# Nanobody replacements against (3R)-hydroxymyristoyl-ACP dehydratase

The target is (3R)-hydroxymyristoyl-ACP dehydratase from Enhygromyxa salina.

Target sequence: MPTKRVAPASGPALDQPLPPVAELLPHEPPMILIDELVEWSPTRSLVRAEVRASGPFTLTGELPGEVGGQVPATVLLEYMAQAIAAAEGMRGRGEARAPGLLLGTRELELDTPAIAVGDTLEIRVEHSFSDPDSGLACYDCEVHGSGQRLAAARVNVMLAPELPQRVKGGLNS

Starting nanobody, numbered sequentially along the chain: QVQLQESGGGLVQPGGSLRLSCAASGSISGIFAMGWYRQPPGKQREWVATIFDEDMTRYADSVKGRFAISRDNAKNTVYLQMNDLKPEDTAVYYCNAFDDGGMSWGQGTQVTVSS

Structure prediction before any mutation:
């Protein structure tokens, strides 16, 4: 039988300051792509990000055919993953920088080939399902820029204090 | 709809071993993880182990080093090898599968560890 337990809501109400995203993510700069957790509830979160010139995925224009100041749209999945990590950090409030593993995506839609330095993104994540014991969770995610949707996905993650280990036939890691 | 069928439970002495099996059928293409929970007598169901992909695993602390979860993709079957069994491992063991709509459960198989 599925558990009927509902995890208690955690984290502050919207009228209290939300923590800086660095306290919610396991990442360190420059890998932190998101800027602010703007809204949080047990079911929905809004995250804001500005696309940075110095970001790890920003094209420099140094290679033939490359347009400097662009980021490939597939990177929006990493923005979504970091937004999920921030939302899950609020939900489970006992540790900052909870580790996570992206297990896969469903229904990934990219409405643009790229985003540009200086673009302001809104990442909307909606909690669909989670199992705190195993660490498995599902989120519905959208990224918006300039009032238009840029990407959407259903994202499956593993969020746990210890990441899963590969089953090995030998002593290598 | 996913259907899960456990087998392999039974009565075993402390220190013994059992291997549980869970065969999955039905709408299995959306499954991204499978695992085991157990319900000891008079207690709440507790997580035991999860496998996703063919080779990535997590275990509850109480079973690490004694239990091993594995998968046979050709048979759509997940196994739980239980070694060095203790009386506190006595429980109904449930297989589960996780997809983006939630968790599906089997009917359970009884494991009893007793002198």
């Amino acid at each position: 039988m599925p558990t009927k337990r509902v995890a208690p809501a955690s984290g502050p109400a919207l009228d209290q300051p939300l923590p800086p995203v660095a306290e919610l993510l396991p990442h360190e700069p420059p890998m932190i792509l998101i800027d602010e957790l703007v809204e949080w509830s047990p079911t929905r979160s809004l995250v804001r990000a500005e696309v940075r010139a110095s970001g790890p995925f920003t094209l420099t224009g140094e290679l033939p055919g490359e347009v400097g100041g662009q980021v490939p749209a597939t990177v929006l999945l990493e923005y979504m993953a970091q937004a999920i990590a921030a939302a899950e950090g609020m939900r489970g409030r006992g540790e900052a920088r909870a580790p996570g593993l992206l297990l896969g995506t469903r229904e990934l839609e990219l409405d643009t080939p790229a985003i540009a330095v200086g673009d302001t993104l809104e990442i909307r994540v909606e909690h669909s399902f989670s199992d705190p014991d195993s660490g498995l969770a599902c989120y519905d995610c959208e990224v918006h820029g300039s009032g238009q949707r840029l990407a959407a996905a259903r994202v499956n993650v593993m969020l746990a204090p210890e990441l899963p280990q590969r089953v090995k036939g030998g002593l290598n890691s | 709809q996913v259907q899960l069928q456990e087998s392999g439970g039974g009565l075993v002495q402390p220190g013994g071993s059992l291997r549980l099996s869970c065969a999955a059928s039905g709408s299995i293409s959306g499954i991204f993880a499978m695992g085991w929970y157990r319900q000891p007598p008079g207690k709440q169901r507790e997580w035991v182990a999860t496998i996703f992909d063919e080779d990535m695993t997590r275990y509850a602390d109480s079973v690490k080093g004694r239990f091993a979860i594995s998968r046979d993709n050709a048979k759509n079957t997940v196994y739980l090898q239980m070694n060095d069994l203790k009386p506190e491992d006595t429980a109904v063991y449930y297989c589960n599968a996780f997809d983006d709509g939630g968790m599906s459960w089997g009917q359970g198989t009884q494991v009893t560890v007793s002198s």

Every structure and binding effect described here is predicted by computation, not measured.

## 1. Asp53Asn, Asp55Gly, Met56Tyr, Met103Phe

These four replacements are strongly disfavored by the calculation, so the starting design remains the template. In it, binder Asp55 makes a backbone hydrogen bond with target Val167, while Met56 lies against target Pro164 and Gln165. The new design cannot be placed reliably, leaving the cause unknown.

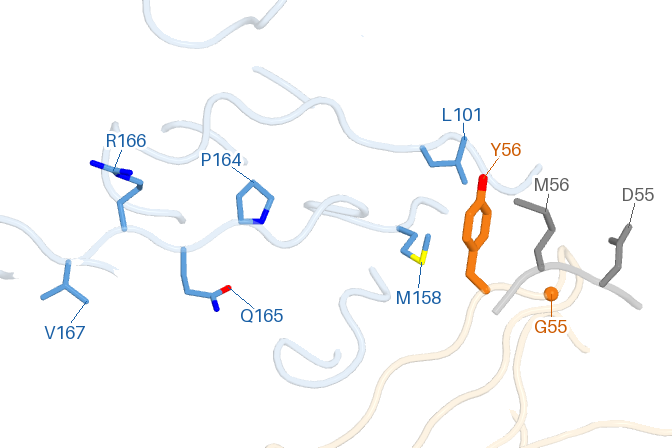
Met56Tyr and Asp55Gly near target Pro164, Gln165 and Val167, with old side chains gray, new ones orange and target residues blue. Only one of the repeated predictions is pictured each time, with dashes for its possible hydrogen bonds; the description keeps to bonds found in a majority of the models.

## 2. Gly102Gln, Met103Phe

The predicted effect of this CDR3 pair is positive, and both enter the template. Binder Phe103 keeps methionine's contacts with target Phe129 and Asp131 and adds Leu136, whereas Gln102 finds no lasting partner. The ring plausibly suits this largely hydrophobic patch, although the pose also shifts and neither replacement is tested alone.

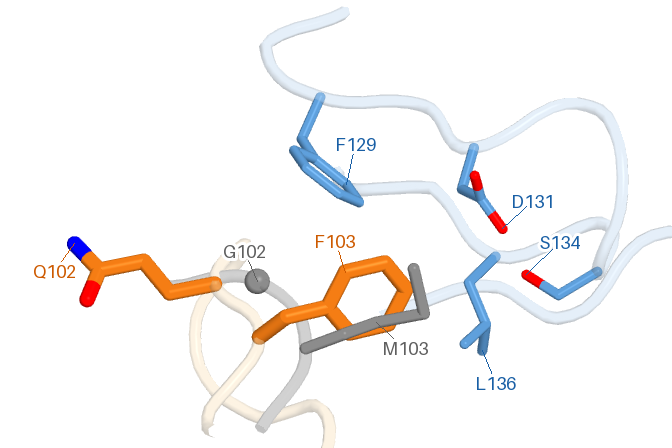
Met103Phe and Gly102Gln with target Phe129, Asp131 and Leu136.

## 3. Asp53Tyr, Met56Tyr, Arg58His, Phe98Asn

This design is less likely to bind, by the model, and is dropped. Binder His58 retains a hydrogen bond to the backbone of target Ser134 but loses arginine's salt bridge to Glu162. Binder Phe98 touches target Phe129, Leu136, Ala137 and Asn156, while the smaller, polar Asn98 reaches only Leu136. Either loss could matter in the shifted pose.

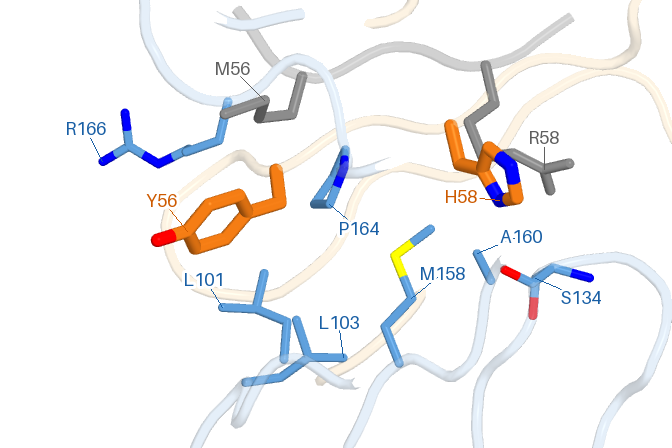
Arg58His and Met56Tyr with target Leu101, Ser134, Met158 and Pro164.

## 4. Glu54Gly, Met56Ile

The pair is computed to be about neutral, and the template stays. Binder position 54 has no stable contact in either form. Ile56 keeps methionine's contact with target Leu102 but not with Pro164, suggesting that the latter contributes little here.

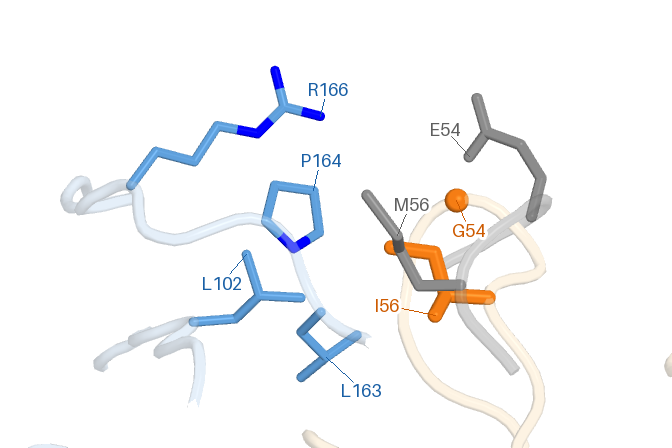
Met56Ile and Glu54Gly with target Leu102 and Pro164.

## 5. Asp100Thr, Phe103Leu

The calculation disfavors these two replacements, and neither is kept. Binder Thr100 engages more than aspartate does, resting against target Arg106 and Arg154 and hydrogen bonding through its backbone to Asn156. Leu103, however, keeps only target Phe129, and losing the ring's contacts with Asp131 and Leu136 may outweigh that gain.

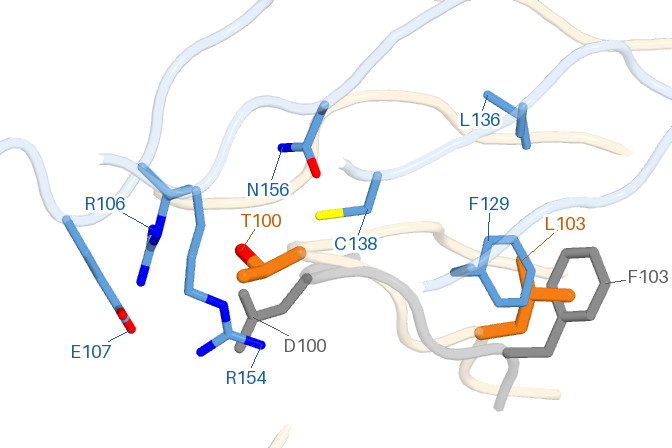
Asp100Thr and Phe103Leu with target Arg106, Phe129, Arg154 and Asn156.

## 6. Asp100Thr, Phe103Trp

Here the predicted effect is strongly negative, leaving the template unchanged. No dependable pose emerges. Because this design differs from the previous one only at binder position 103, tryptophan appears less suitable than leucine, perhaps being too bulky for the site beside target Phe129.

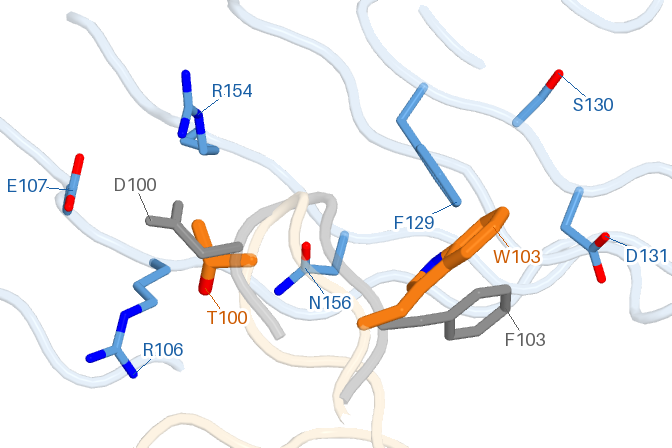
Phe103Trp and Asp100Thr, laid onto the template's pose, with target Phe129, Asp131 and Asn156.

## 7. Gly30Glu, Phe52Ala

This pair is computed to be favorable and gives the new template. Binder Glu30 hydrogen bonds through its backbone to target Arg106, which glycine only grazes. Ala52 gives up most of the old ring's contact with target Leu102, but binder Phe32 now reaches that leucine. The new bond and repacking may offset the lost salt bridge between binder Arg58 and target Glu162.

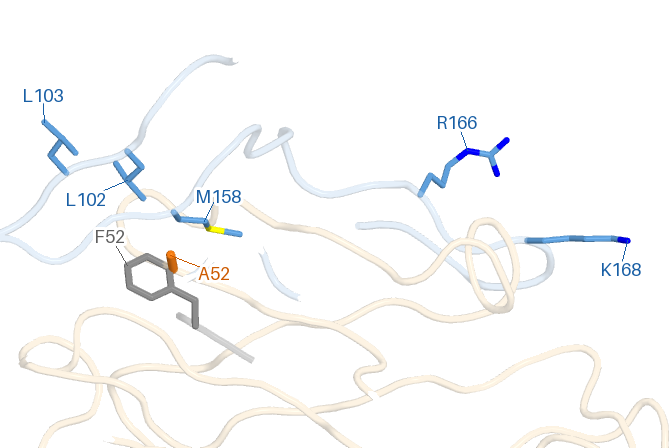
Phe52Ala with target Leu102, Leu103 and Met158.

## 8. Phe32Asn, Asp53Val, Asp55Phe, Phe98His

By the model, this design is much less likely to bind, and it is discarded. Binder Phe32 spans target Leu102 to Gly104, Leu136, and Asn156 to Met158. Asn32 contacts only target Asn156, and its hydrogen bond there probably cannot replace so much nonpolar packing. The pose moves, His98 loses target Ala137 and Asn156, and binder Asp99 and Asp100 lose their hydrogen bonds to that asparagine.

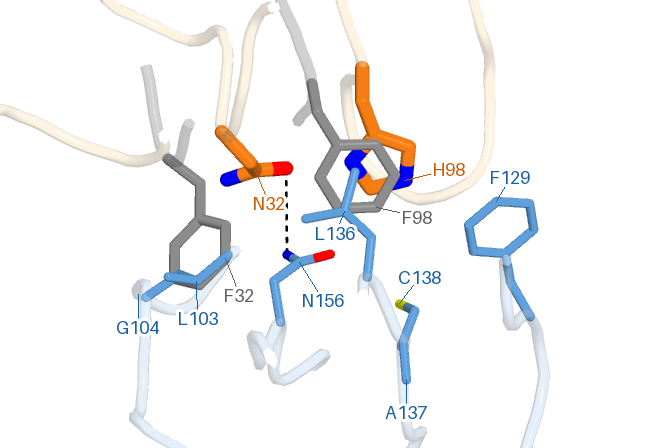
Phe32Asn and Phe98His with target Leu103, Phe129, Leu136 and Asn156.

## 9. Glu30Arg, Phe32Met, Thr57Arg, Asp100Gly

Together these replacements have a negative predicted effect and are not carried forward. Binder Met32 touches only target Arg106 and Asn156, abandoning the leucines. Arg30 keeps the backbone bond to target Arg106 but brings a like charge beside it, and Arg57 loses threonine's hydrogen bonds to the backbone of target Glu162. Any of these could contribute.

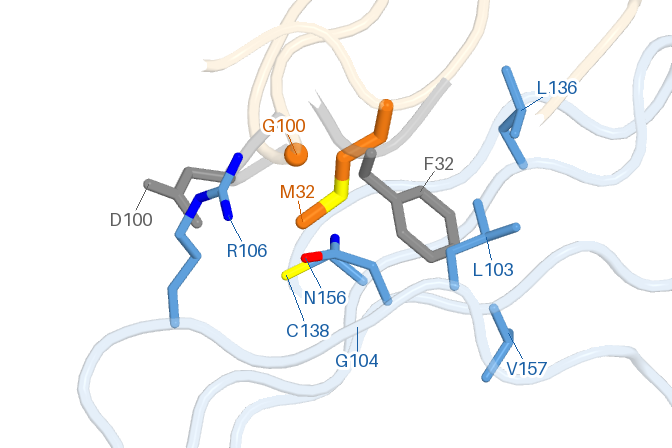
Phe32Met and Asp100Gly with target Leu103, Arg106 and Asn156.

## 10. Phe32Val, Asp99Ser

The result is computed to be unfavorable, so the template holds. Binder Val32 is hydrophobic but short, reaching only target Leu103 and Asn156. Ser99 loses aspartate's salt bridge to target Arg106 and its hydrogen bond to Asn156. The costs of reduced packing and lost polar contacts cannot be separated.

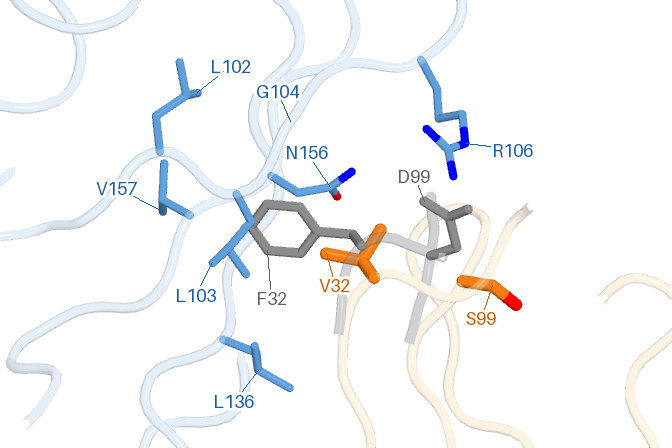
Phe32Val and Asp99Ser with target Leu103, Arg106 and Asn156.

## 11. Glu30Gly, Glu54Thr, Met56Tyr, Asp99Thr

This set is favored by the calculation and enters the template, restoring Gly30. In a shifted pose, binder Tyr56 trades methionine's contacts with target Leu102 and Pro161 for Leu101, Met158 and Ala160, and hydrogen bonds to Glu162. Binder Arg58 regains its salt bridge to that glutamate. These gains may outweigh the bonds to target Arg106 that binder positions 30 and 99 give up.

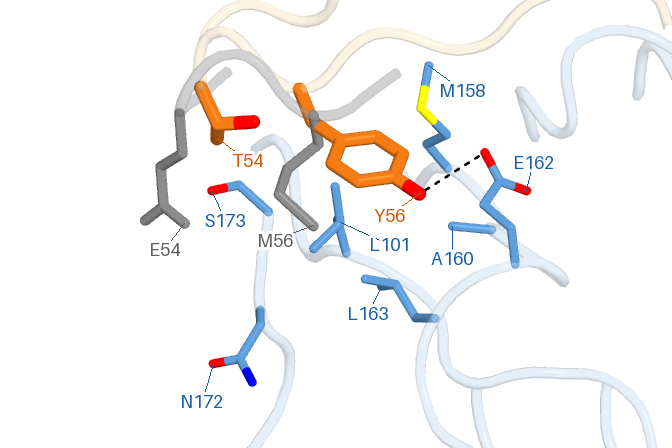
Met56Tyr and Glu54Thr with target Leu101, Met158, Ala160 and Glu162.

## 12. Phe32Trp, Ala33Leu, Thr54Arg, Phe103Tyr

The predicted effect of these larger side chains is strongly negative, and none is kept. Binder Trp32 and Leu33 touch the same target residues as their predecessors, so their contacts explain little. Tyr103 hydrogen bonds to target Asp131 and Ser134 but leaves Phe129 and Leu136. As the pose shifts, binder Tyr56 also loses target Met158 and Ala160, so reduced hydrophobic packing is a possible cause.

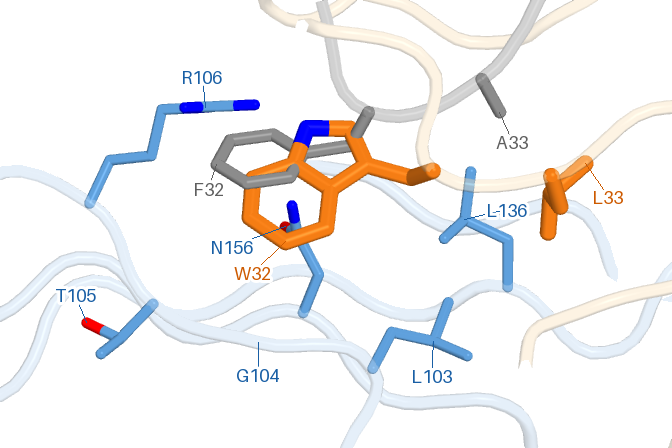
Phe32Trp and Ala33Leu with target Leu103, Arg106, Leu136 and Asn156.

## 13. Gly30Ser, Phe32Asn, Ala33Asn, Arg58Leu

The calculation strongly disfavors this combination, and the template stands. Without a credible pose, only the old contacts offer clues. Polar asparagines replace binder side chains that rest on target Leu103 and Leu136, and Leu58 cannot form arginine's salt bridge to target Glu162.

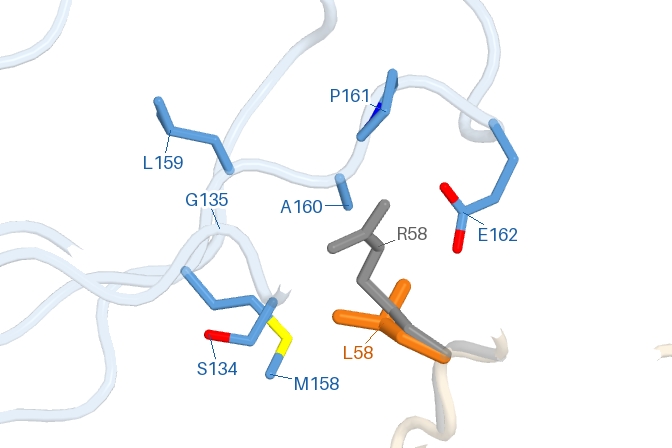
Arg58Leu, laid onto the template's pose, with target Ser134, Met158 and Glu162.

## 14. Ser29Thr, Asp53Thr, Tyr56Phe, Arg58Thr

By the model, this design is about as likely to bind as the template, which is retained. Binder Phe56 preserves tyrosine's packing without its hydrogen bond. Thr58 loses arginine's salt bridge and bonds to the target backbone, but still touches target Met158 and hydrogen bonds to Glu162. The ring and a polar partner for that glutamate may be enough.

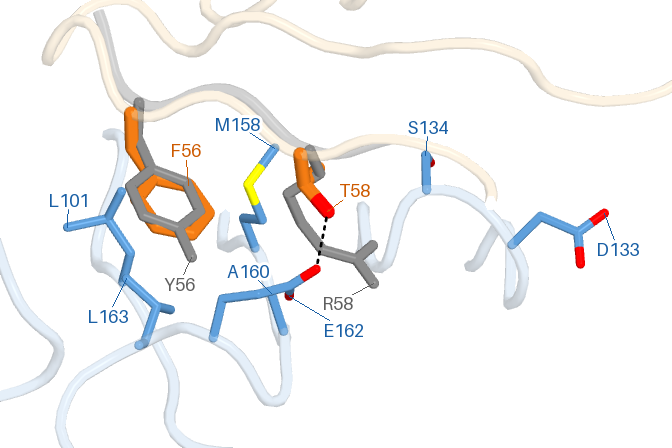
Tyr56Phe and Arg58Thr with target Leu101, Met158 and Glu162.

## 15. Ser29Tyr, Gly30Gln, Gly101Tyr, Phe103Ile

These replacements are computed to be highly unfavorable and are dropped. Binder Tyr101 exchanges glycine's backbone bond to target Asn156 for hydrogen bonds to Glu107 and Arg154. Ile103 only brushes target Phe129 and Asp131, and binder Phe32 loses target Gly104 and Thr105. The new polar contacts apparently do not make up for these losses.

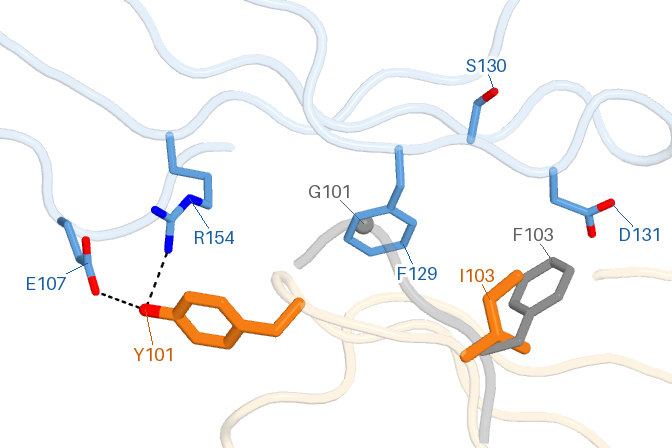
Gly101Tyr and Phe103Ile, with the template laid onto the new pose, near target Glu107, Phe129, Asp131 and Arg154.

## 16. Ala52Ser, Tyr56Met, Arg58Leu, Phe103Arg

This design has a large negative predicted effect and is not adopted. The model finds no reliable placement, so any explanation is tentative. Binder Arg103 would bring a charge to the hydrophobic patch at target Phe129 and Leu136, while Met56 and Leu58 remove both polar partners of target Glu162.

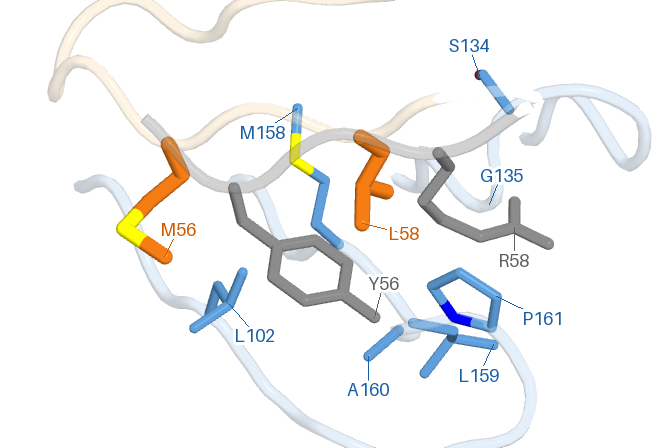
Arg58Leu and Tyr56Met, laid onto the template's pose, with target Ser134, Met158 and Ala160.

## What the predictions favor

The best design overall is design 11, which the model rates far more likely to bind than the start, with a confidently predicted interface. It carries Phe52Ala, Glu54Thr, Met56Tyr, Asp99Thr, Gly102Gln and Met103Phe.

Final sequence: QVQLQESGGGLVQPGGSLRLSCAASGSISGIFAMGWYRQPPGKQREWVATIADTDYTRYADSVKGRFAISRDNAKNTVYLQMNDLKPEDTAVYYCNAFTDGQFSWGQGTQVTVSS

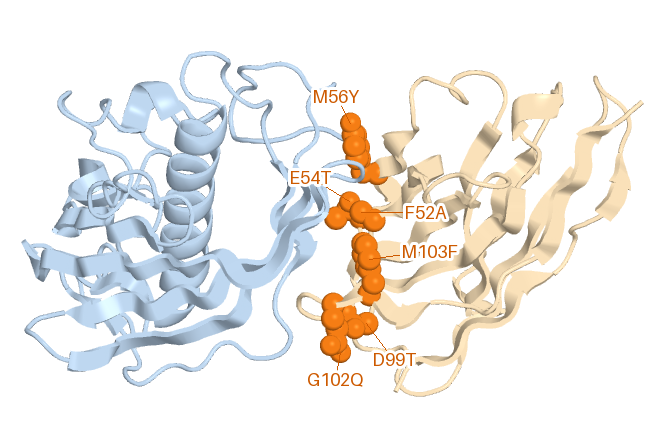
The final complex, with the target pale blue, the binder pale orange and side chains that differ from the start as orange spheres.

The predictions favor aromatic rings laid against the target's strands, though grouped replacements make each assignment an inference. Binder Phe32 covers target Leu103 to Arg106 and Asn156, while binder Phe98 and Phe103 share target Phe129 and Leu136. At binder position 56, tyrosine or phenylalanine fits against target Leu101, Met158 and Ala160. Position 52 can be as small as alanine.

Polar contacts border these rings. Binder position 58 appears to want a partner for target Glu162, either arginine or, alongside Phe56, threonine. Binder Asp100 and the Gly101 backbone hydrogen bond to target Asn156. Framework Tyr37 and Trp47, never varied, meet target Asp131, Asp133 and Ser134.

The calculation disfavors every design that replaces phenylalanine at binder position 32, 98 or 103, even with the larger aromatics tried at 32 and 103, and both designs with Leu58. Above all, the predictions argue against trading this ring packing for extra hydrogen bonds.